# Reading an Interface Edit by Edit: A Minibinder on a Tetratricopeptide Repeat Protein

The surface this binder covers is a mostly greasy face built from the target's first helices, with charged residues around it. The target is a tetratricopeptide repeat-containing protein from Pseudomonadota, and the binder is a 67-residue minibinder. Every structure and every outcome here is computed, not measured: a model scores predicted interfaces, and nobody knows yet whether any of these designs binds.

Target sequence: MKATTEILQLLSEVGYMACFKGDSVRSQAIMEGVDAIAREQSSIKMGVAVAKMYAGDMDGAISIFRDQVLAKEPDHMSAKCFLGIALNLSGEADEARTLFEEVSLRGNSDEKGIADFYLSK

Starting binder sequence: SKEKRQKLIETLYILFIELEEAVKRGDEAERKRIMEALRKAVKENGFDPDEAEEVFLLIFQRLIEAQ

Predicted complex (target, then binder):
């Protein structure tokens, strides 16, 4: 079981790589496949939501970040960071700014850097 | 190491693409090469090759069925 969890996390990272390379079709397929096996892991739900963002489905991504990740883990700074990005792209700038302000205060150095970039706009 | 893990991730991504192409054209020799490459890569990074292959193929099957 522990090895299976680590393998699923490894393959979710493959899904992220596909996403960042612009291969949104494979990214979504990989993330949804891992999610179907992993069941109810917030780190896997993050991958599904991010793949939806890169596929252009901002509403789907926002729903997952809010209702599946942050509902279970209200202090998940990466989810708040990505949710902020999706909200900005959807035109919800005030809500996005509130999230980035929280990430800027409470996130790790990478998350803070992203949040601070968006706050400077 | 982060560099070793990143290389493994890139290798697995390439193997997904190659496997999809090999299956599409029915190239059994290439499919076998890809599965051996998969097993070697995950084993060298401390994963159980039998378990990693099983999970990889389950995800691959869903990818093929979704298209």
């Amino acid at each position: 079981m522990k090895a299976t969890t680590e393998i699923l996390q490894l393959l979710s990272e493959v899904g992220y790589m596909a996403c960042f390379k612009g291969d949104s079709v494979r990214s979504q397929a990989i993330m949804e496949g891992v999610d179907a096996i992993a069941r109810e892991q917030s780190s896997i739900k993050m991958g599904v939501a991010v793949a939806k963002m890169y596929a252009g489905d901002m509403d789907g991504a926002i729903s997952i970040f809010r209702d599946q990740v942050l509902a279970k883990e209200p202090d998940h700074m990466s989810a708040k960071c990505f949710l902020g990005i999706a909200l900005n792209l959807s035109g919800e700038a005030d809500e996005a700014r509130t999230l980035f302000e929280e990430v800027s205060l409470r996130g790790n150095s990478d998350e803070k850097g992203i949040a601070d970039f968006y706050l400077s706009k | 190491s982060k560099e070793k893990r990143q290389k493994l991730i890139e290798t697995l991504y390439i193997l997904f693409i190659e496997l999809e192409e090999a299956v599409k054209r029915g190239d059994e020799a290439e499919r076998k090469r890809i599965m051996e490459a998969l097993r070697k890569a995950v084993k060298e990074n401390g994963f159980d090759p039998d378990e990693a292959e099983e999970v990889f193929l389950l995800i691959f099957q869903r990818l093929i069925e979704a298209q």

The target's nonpolar patch includes I7, L10, L11, V14, M17, I30, V34 and I37. Around it sit acidic E13, D23 and E32 and basic K21 and R26. The binder meets this face with helix 1 and helix 3. On helix 1, L8, I9, L12 and F16 supply nonpolar contacts, R5 pairs with target E13, E20 pairs with target R26, and Y13 hydrogen-bonds to target D23. On helix 3, V55, L58 and I59 cover more of the patch, and F47 reaches in from the loop before it.

Each trial is compared with the parent sequence, meaning the best design so far. Try to guess each answer before reading it.

## Y13D with R62S

Q: Would Y13D plus R62S hurt how this binder sticks to the target?

A: No, likely no real effect, so the parent sequence stays as it is. On helix 1, Y13 packs against V14, M17, A18 and K21 and hydrogen-bonds to D23. D13 keeps V14 and M17 and forms modelled salt bridges with K21 and R26. On helix 3, R62 swaps its contact with G33 for a hydrogen bond from S62 to the backbone of A29. The new charge pairs may offset the lost aromatic contact, though E20 also loses its salt bridge with R26.

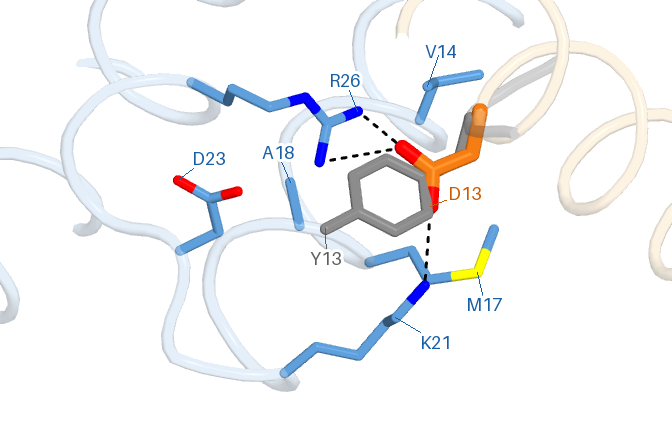
Y13D, with the old side chain in gray, the new one in orange and target residues V14, M17, A18, K21, D23 and R26 in blue. Dashes in these pictures mark polar contacts in a single prediction; the description keeps to bonds found in a majority of the models.

## E20D with R62K

Q: How does E20D plus R62K change affinity for the target?

A: It probably leaves it unchanged, and neither edit is kept. D20, on helix 1, holds the same salt bridge with target R26 that E20 had, and K62, on helix 3, still rests on G33. Both edits preserve charge, which plausibly explains the flat prediction.

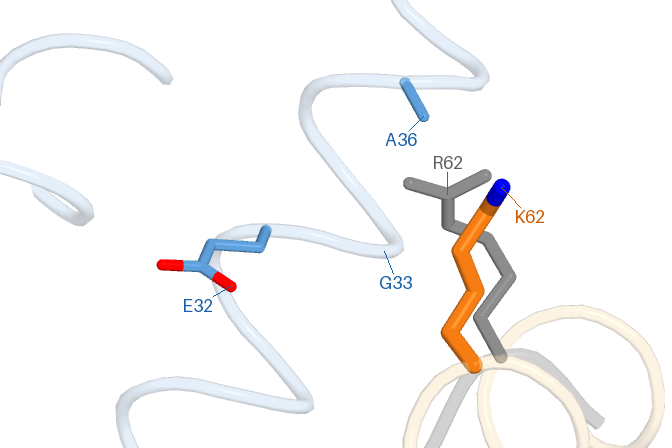
R62K beside target residues E32, G33 and A36.

## E20D with E51P

Q: Would swapping the parent sequence for the E20D and E51P variant improve our hit against the target?

A: Yes, a predicted improvement, and both edits carry forward. D20 again keeps the salt bridge with R26. On helix 3, E51 touches A3, T4 and I7 and hydrogen-bonds to T4, through both its side chain and its backbone. P51 gives all that up except the contact with I7. A nonpolar side chain may simply suit I7 better than a charged one. The two edits arrive together, so the gain can't be assigned to either, although E20D was also part of the previous, neutral pair.

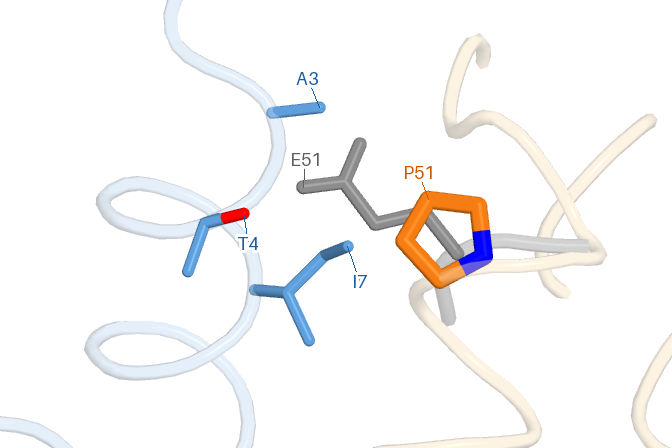
E51P beside target residues A3, T4 and I7.

## F16L with I59V

Q: Would F16L plus I59V hurt how this binder sticks to the target?

A: No, likely no real effect, and the parent sequence is retained. F16, in helix 1, sits on V14 and I30; L16 keeps only I30. I59, in helix 3, contacts L11, I30 and G33; V59 keeps the first two and trades G33 for V34. Both replacements stay nonpolar, which fits this greasy area.

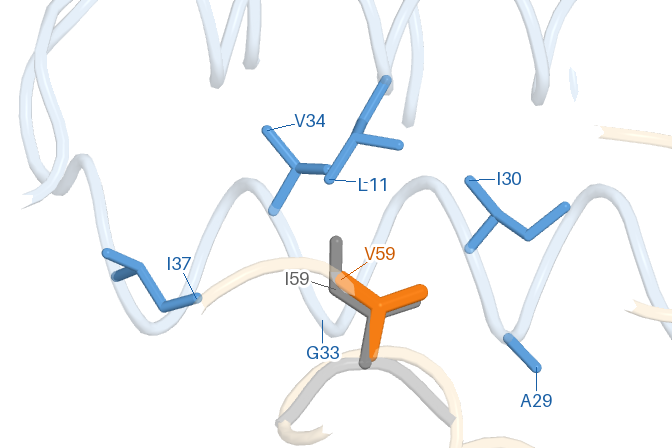
I59V beside target residues L11, A29, I30, G33, V34 and I37.

## L8W with F16E

Q: How does L8W plus F16E change affinity for the target?

A: It probably lowers it, and by a lot, so the parent sequence stands. L8 normally packs against L10, and F16 against V14 and I30. With both edits in place, the model no longer settles on a reliable placement, so there are no new contacts to read. A negative charge at 16 would face nonpolar V14 and I30, a likely problem, but the bulkier W8 could share the blame.

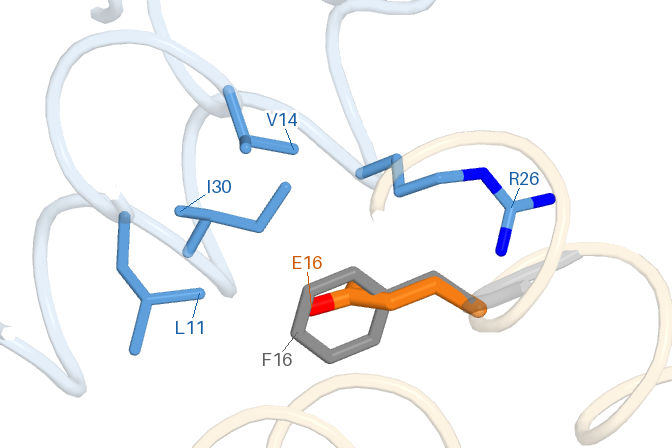
F16E beside target residues L11, V14, R26 and I30.

## E10A with L12F

Q: Would swapping the parent sequence for the E10A and L12F variant improve our hit against the target?

A: No, it's predicted to be a lateral change, and it isn't adopted. Both positions are on helix 1. A10 makes only a faint contact with M17, where E10 packed more fully. F12 keeps L10 and V14 and adds L11. R5 and I9 also gain L10, while P51, A52 and V55 all lose I7. These gains and losses may roughly cancel.

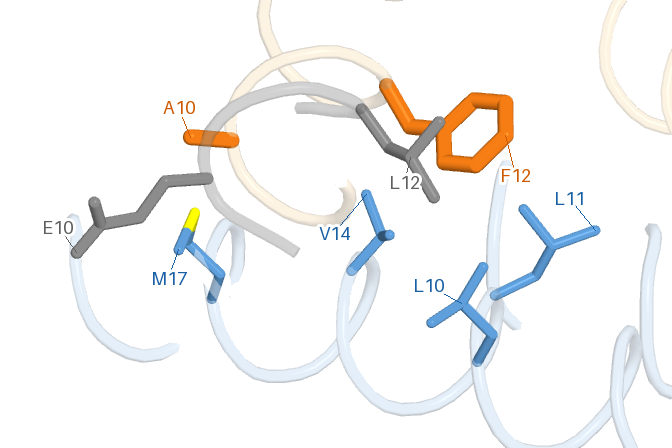
L12F and E10A beside target residues L10, L11, V14 and M17.

## R5S with Y13R

Q: Would R5S plus Y13R hurt how this binder sticks to the target?

A: Yes, it's predicted to hurt badly, and the parent sequence is unchanged. R5 holds a salt bridge with E13, which an uncharged serine can't replace. Y13 packs among V14, M17, A18, K21 and D23 and hydrogen-bonds to D23. An arginine there would bring positive charge near K21, a plausible liability. The variant's pose is too uncertain to show which edit matters more.

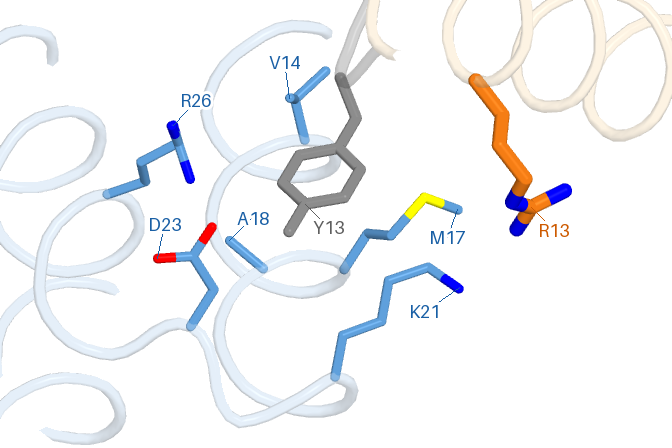
Y13R, laid onto the earlier design's pose, beside target residues V14, M17, A18, K21, D23 and R26.

## Y13D

Q: How does Y13D alone change affinity for the target?

A: It probably lowers it substantially, so Y13 stays. The tyrosine's contacts are those just described, and the aspartate variant gets no dependable pose. Losing the aromatic ring while adding a negative charge near D23 may be costly. Yet the same edit looked neutral earlier, beside R62S and before E20D and E51P were in place. The contacts don't explain that difference.

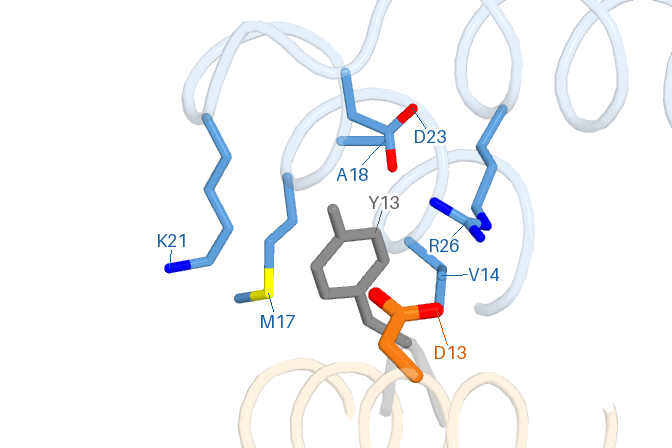
Y13D, laid onto the earlier design's pose, beside target residues V14, M17, A18, K21, D23 and R26.

## R62Q

Q: Would swapping the parent sequence for the R62Q variant improve our hit against the target?

A: No, it's expected to be a lateral change, and R62 remains. On helix 3, both the arginine and the glutamine pack against G33. Glycine offers no charge to pair with, so losing the positive charge may matter little here.

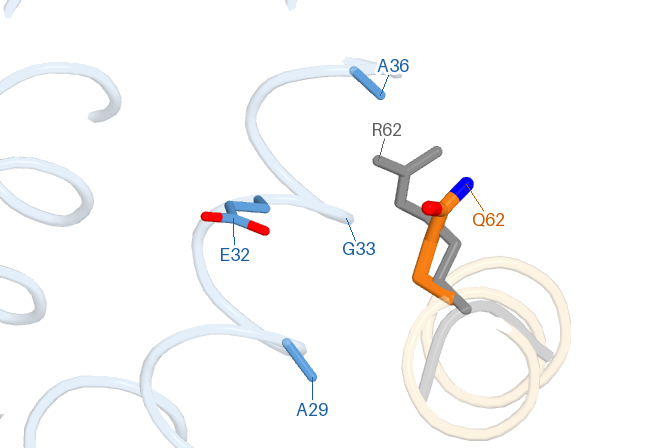
R62Q beside target residues A29, E32, G33 and A36.

## F47L

Q: Would F47L hurt how this binder sticks to the target?

A: No, likely no real effect, and F47 is kept for now. From the loop, F47 reaches E6, I7 and L10, while L47 keeps only E6. R5 picks up a contact with L10. The prediction seems not to depend on the full aromatic contact at this spot.

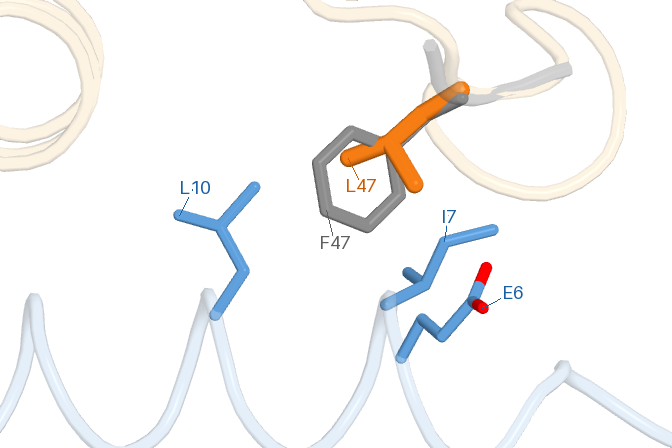
F47L beside target residues E6, I7 and L10.

## E53Y

Q: How does E53Y change affinity for the target?

A: It probably raises it, and Y53 joins the parent sequence. Position 53 is on helix 3, and neither side chain makes a lasting contact with the target. The changes lie elsewhere: D20 now packs against R26 and V55 reaches V34, while I17 loses R26, V55 loses I7 and I59 loses L11. K24 also ends up near R26, a like charge. These contacts don't explain the gain.

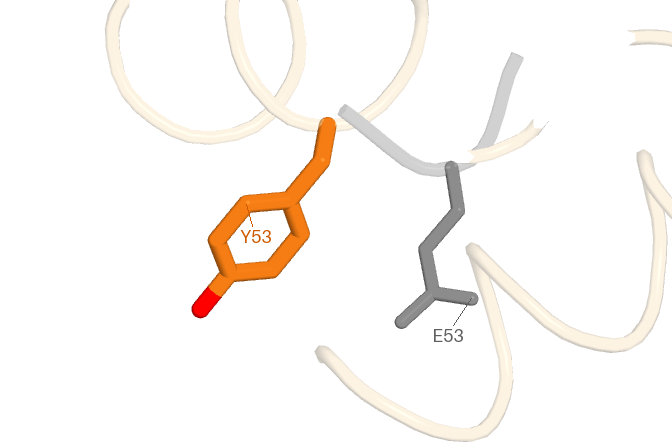
E53Y, with no target residue close enough to be drawn.

## L12I with L58N

Q: Would swapping the parent sequence for the L12I and L58N variant improve our hit against the target?

A: No, a predicted setback, so neither edit is taken up. I12 keeps the contacts with L10 and V14. On helix 3, L58 packs against G33, A36 and I37, and N58 holds none of them. The binder also shifts, bringing Y53 onto I7 and L11. A polar side chain facing I37 is a likely weakness, though the pair doesn't isolate it.

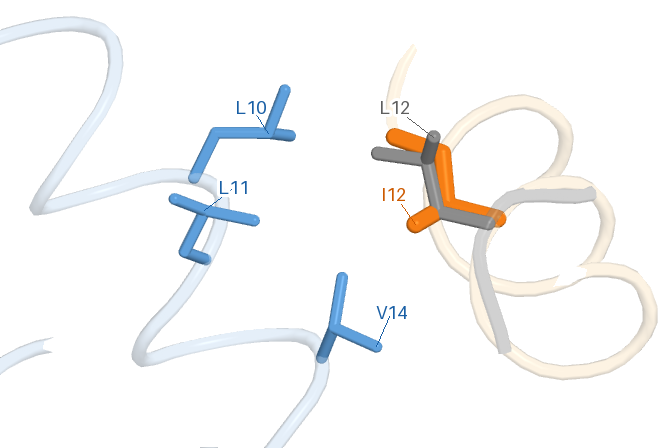
L12I beside target residues L10, L11 and V14.

## E54V

Q: Would E54V hurt how this binder sticks to the target?

A: Yes, it's predicted to hurt a great deal, and E54 stays. On helix 3, E54 has no steady partner, and V54 only grazes I37. Meanwhile P51 loses I7, and V55 and L58 both lose I37. The lost contacts agree with the outcome, but they don't show why a valine here would cause them.

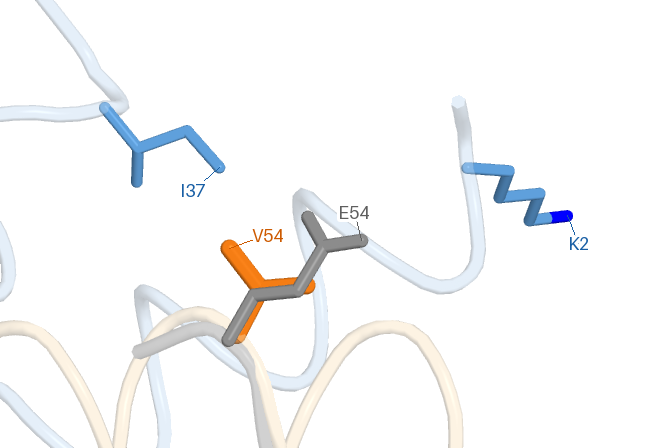
E54V beside target residues K2 and I37.

## F16H with E54D

Q: How does F16H plus E54D change affinity for the target?

A: It probably lowers it sharply, and the parent sequence holds. F16 now packs against L11, V14 and I30. H16 keeps I30, gains R26 and loses the other two. Position 54 has no steady contact before or after. Histidine's greater polarity may suit this nonpolar area poorly, but E54D can't be ruled out as a contributor.

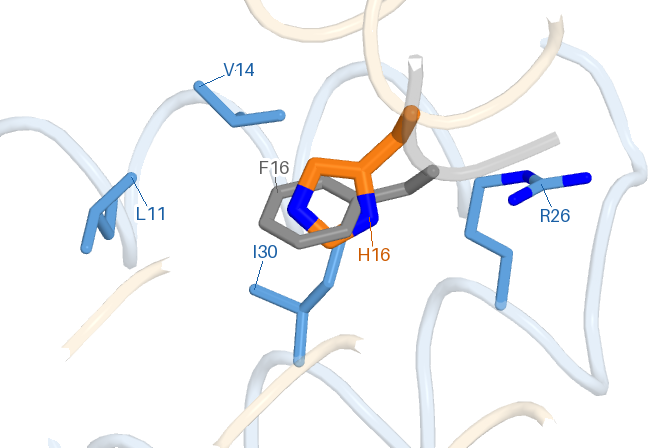
F16H beside target residues L11, V14, R26 and I30.

## R5D with I17Y

Q: Would swapping the parent sequence for the R5D and I17Y variant improve our hit against the target?

A: No, a large predicted setback, and both edits are dropped. R5 packs against L10 and pairs with E13; D5 would set negative charge against negative charge. I17, also on helix 1, only skims D23 and R26. The model finds no trustworthy pose, so the charge reversal is a reasonable suspect, not a proven one.

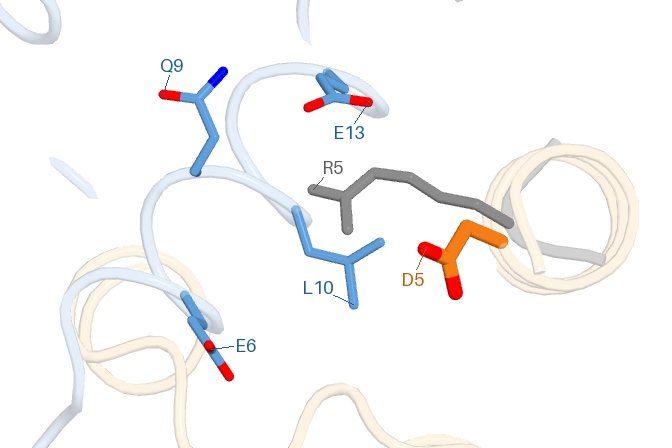
R5D, laid onto the earlier design's pose, beside target residues E6, Q9, L10 and E13.

## R62K

Q: Would R62K hurt how this binder sticks to the target?

A: No, likely no real effect, so R62 stays. The arginine now touches A29 and E32, and the lysine touches the same two. Keeping a positive charge near E32 may be why little changes.

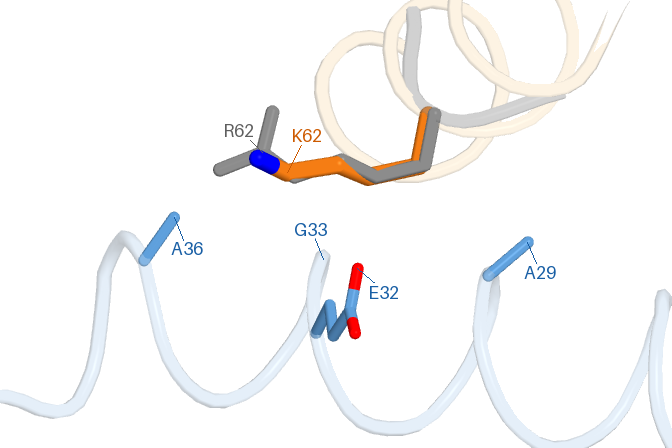
R62K beside target residues A29, E32, G33 and A36.

## F47I with L58A

Q: How does F47I plus L58A change affinity for the target?

A: It probably raises it, and both edits enter the parent sequence. I47 keeps I7 but gives up E6 and L10. A58 keeps G33 and I37 but loses A36. Nearby, E54 gains I37, and I59 trades A29 for G33. Both new side chains are smaller yet still nonpolar, which may be enough here. The gain belongs to the pair.

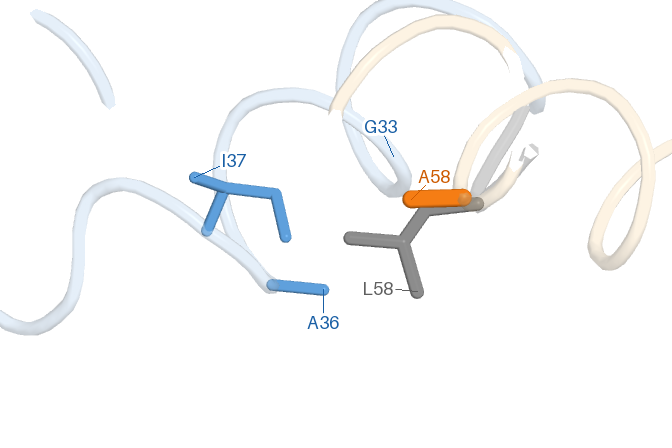
L58A beside target residues G33, A36 and I37.

## K2E

Q: Would swapping the parent sequence for the K2E variant improve our hit against the target?

A: No, it's predicted to be a lateral change, and K2 is kept. This position, near the start of helix 1, has no steady target contact with either side chain, so a small effect is unsurprising. I9 does gain L10.

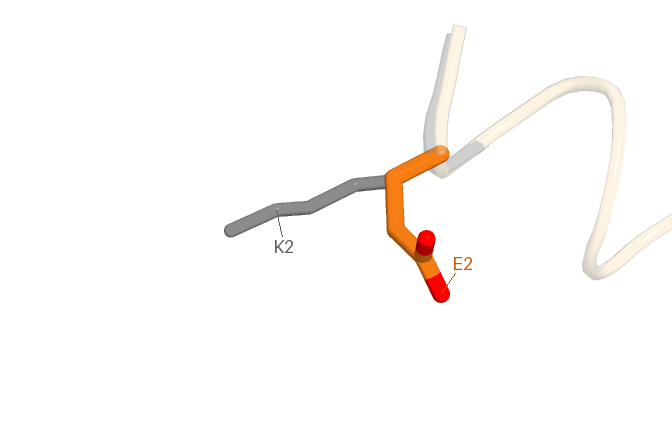
K2E, with no target residue close enough to be drawn.

## E10D with F16M

Q: Would E10D plus F16M hurt how this binder sticks to the target?

A: Yes, it's predicted to hurt, and the parent sequence stands. D10 leaves only a weak contact with M17, perhaps because it is shorter than E10. M16 keeps I30 but loses L11 and V14, along with the aromatic ring. The pair doesn't show which loss counts more.

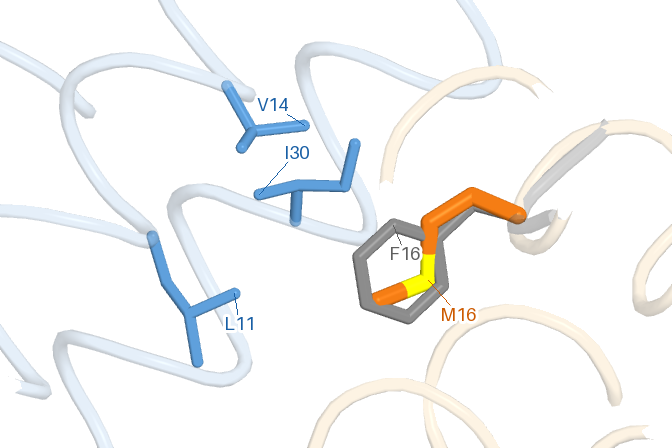
F16M beside target residues L11, V14 and I30.

## The final design

The overall best is the parent sequence carrying E20D, F47I, E51P, E53Y and L58A. It is predicted to be far better than the starting design, with a confidently modelled interface.

Final binder sequence: SKEKRQKLIETLYILFIELDEAVKRGDEAERKRIMEALRKAVKENGIDPDPAYEVFLAIFQRLIEAQ

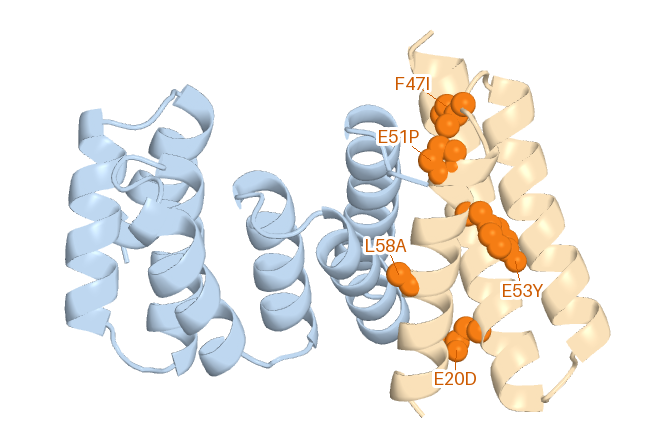
The whole final complex, with the target in pale blue, the binder in pale orange and the side chains that differ from the start as orange spheres.

## What this target wants from a binder

The predictions favor a nonpolar helix 1 face with well-placed charges. At 16, phenylalanine over L11, V14 and I30 looks best. Leucine was tolerated alongside I59V, while the pairs containing glutamate, histidine or methionine all fell. At 12, a nonpolar side chain suits L10 and V14.

Tyrosine is the safer choice at 13, near K21 and D23, although aspartate's result depended on its background. At 5, a positive charge suits E13; both pairs that removed it failed badly. At 20, an acid suits R26, and aspartate keeps that pairing.

On helix 3, the predictions favor nonpolar contacts around I7 and I37: proline at 51, and a small nonpolar residue at 58 rather than a polar one. Isoleucine works at 47 in the loop. Position 62 is forgiving, since several polar replacements changed little. Position 54 calls for caution, as valine there did great harm, and tyrosine at 53 helps for reasons the contacts don't reveal. Above all, avoid placing polar or charged groups against the greasy patch, or like charges against E13.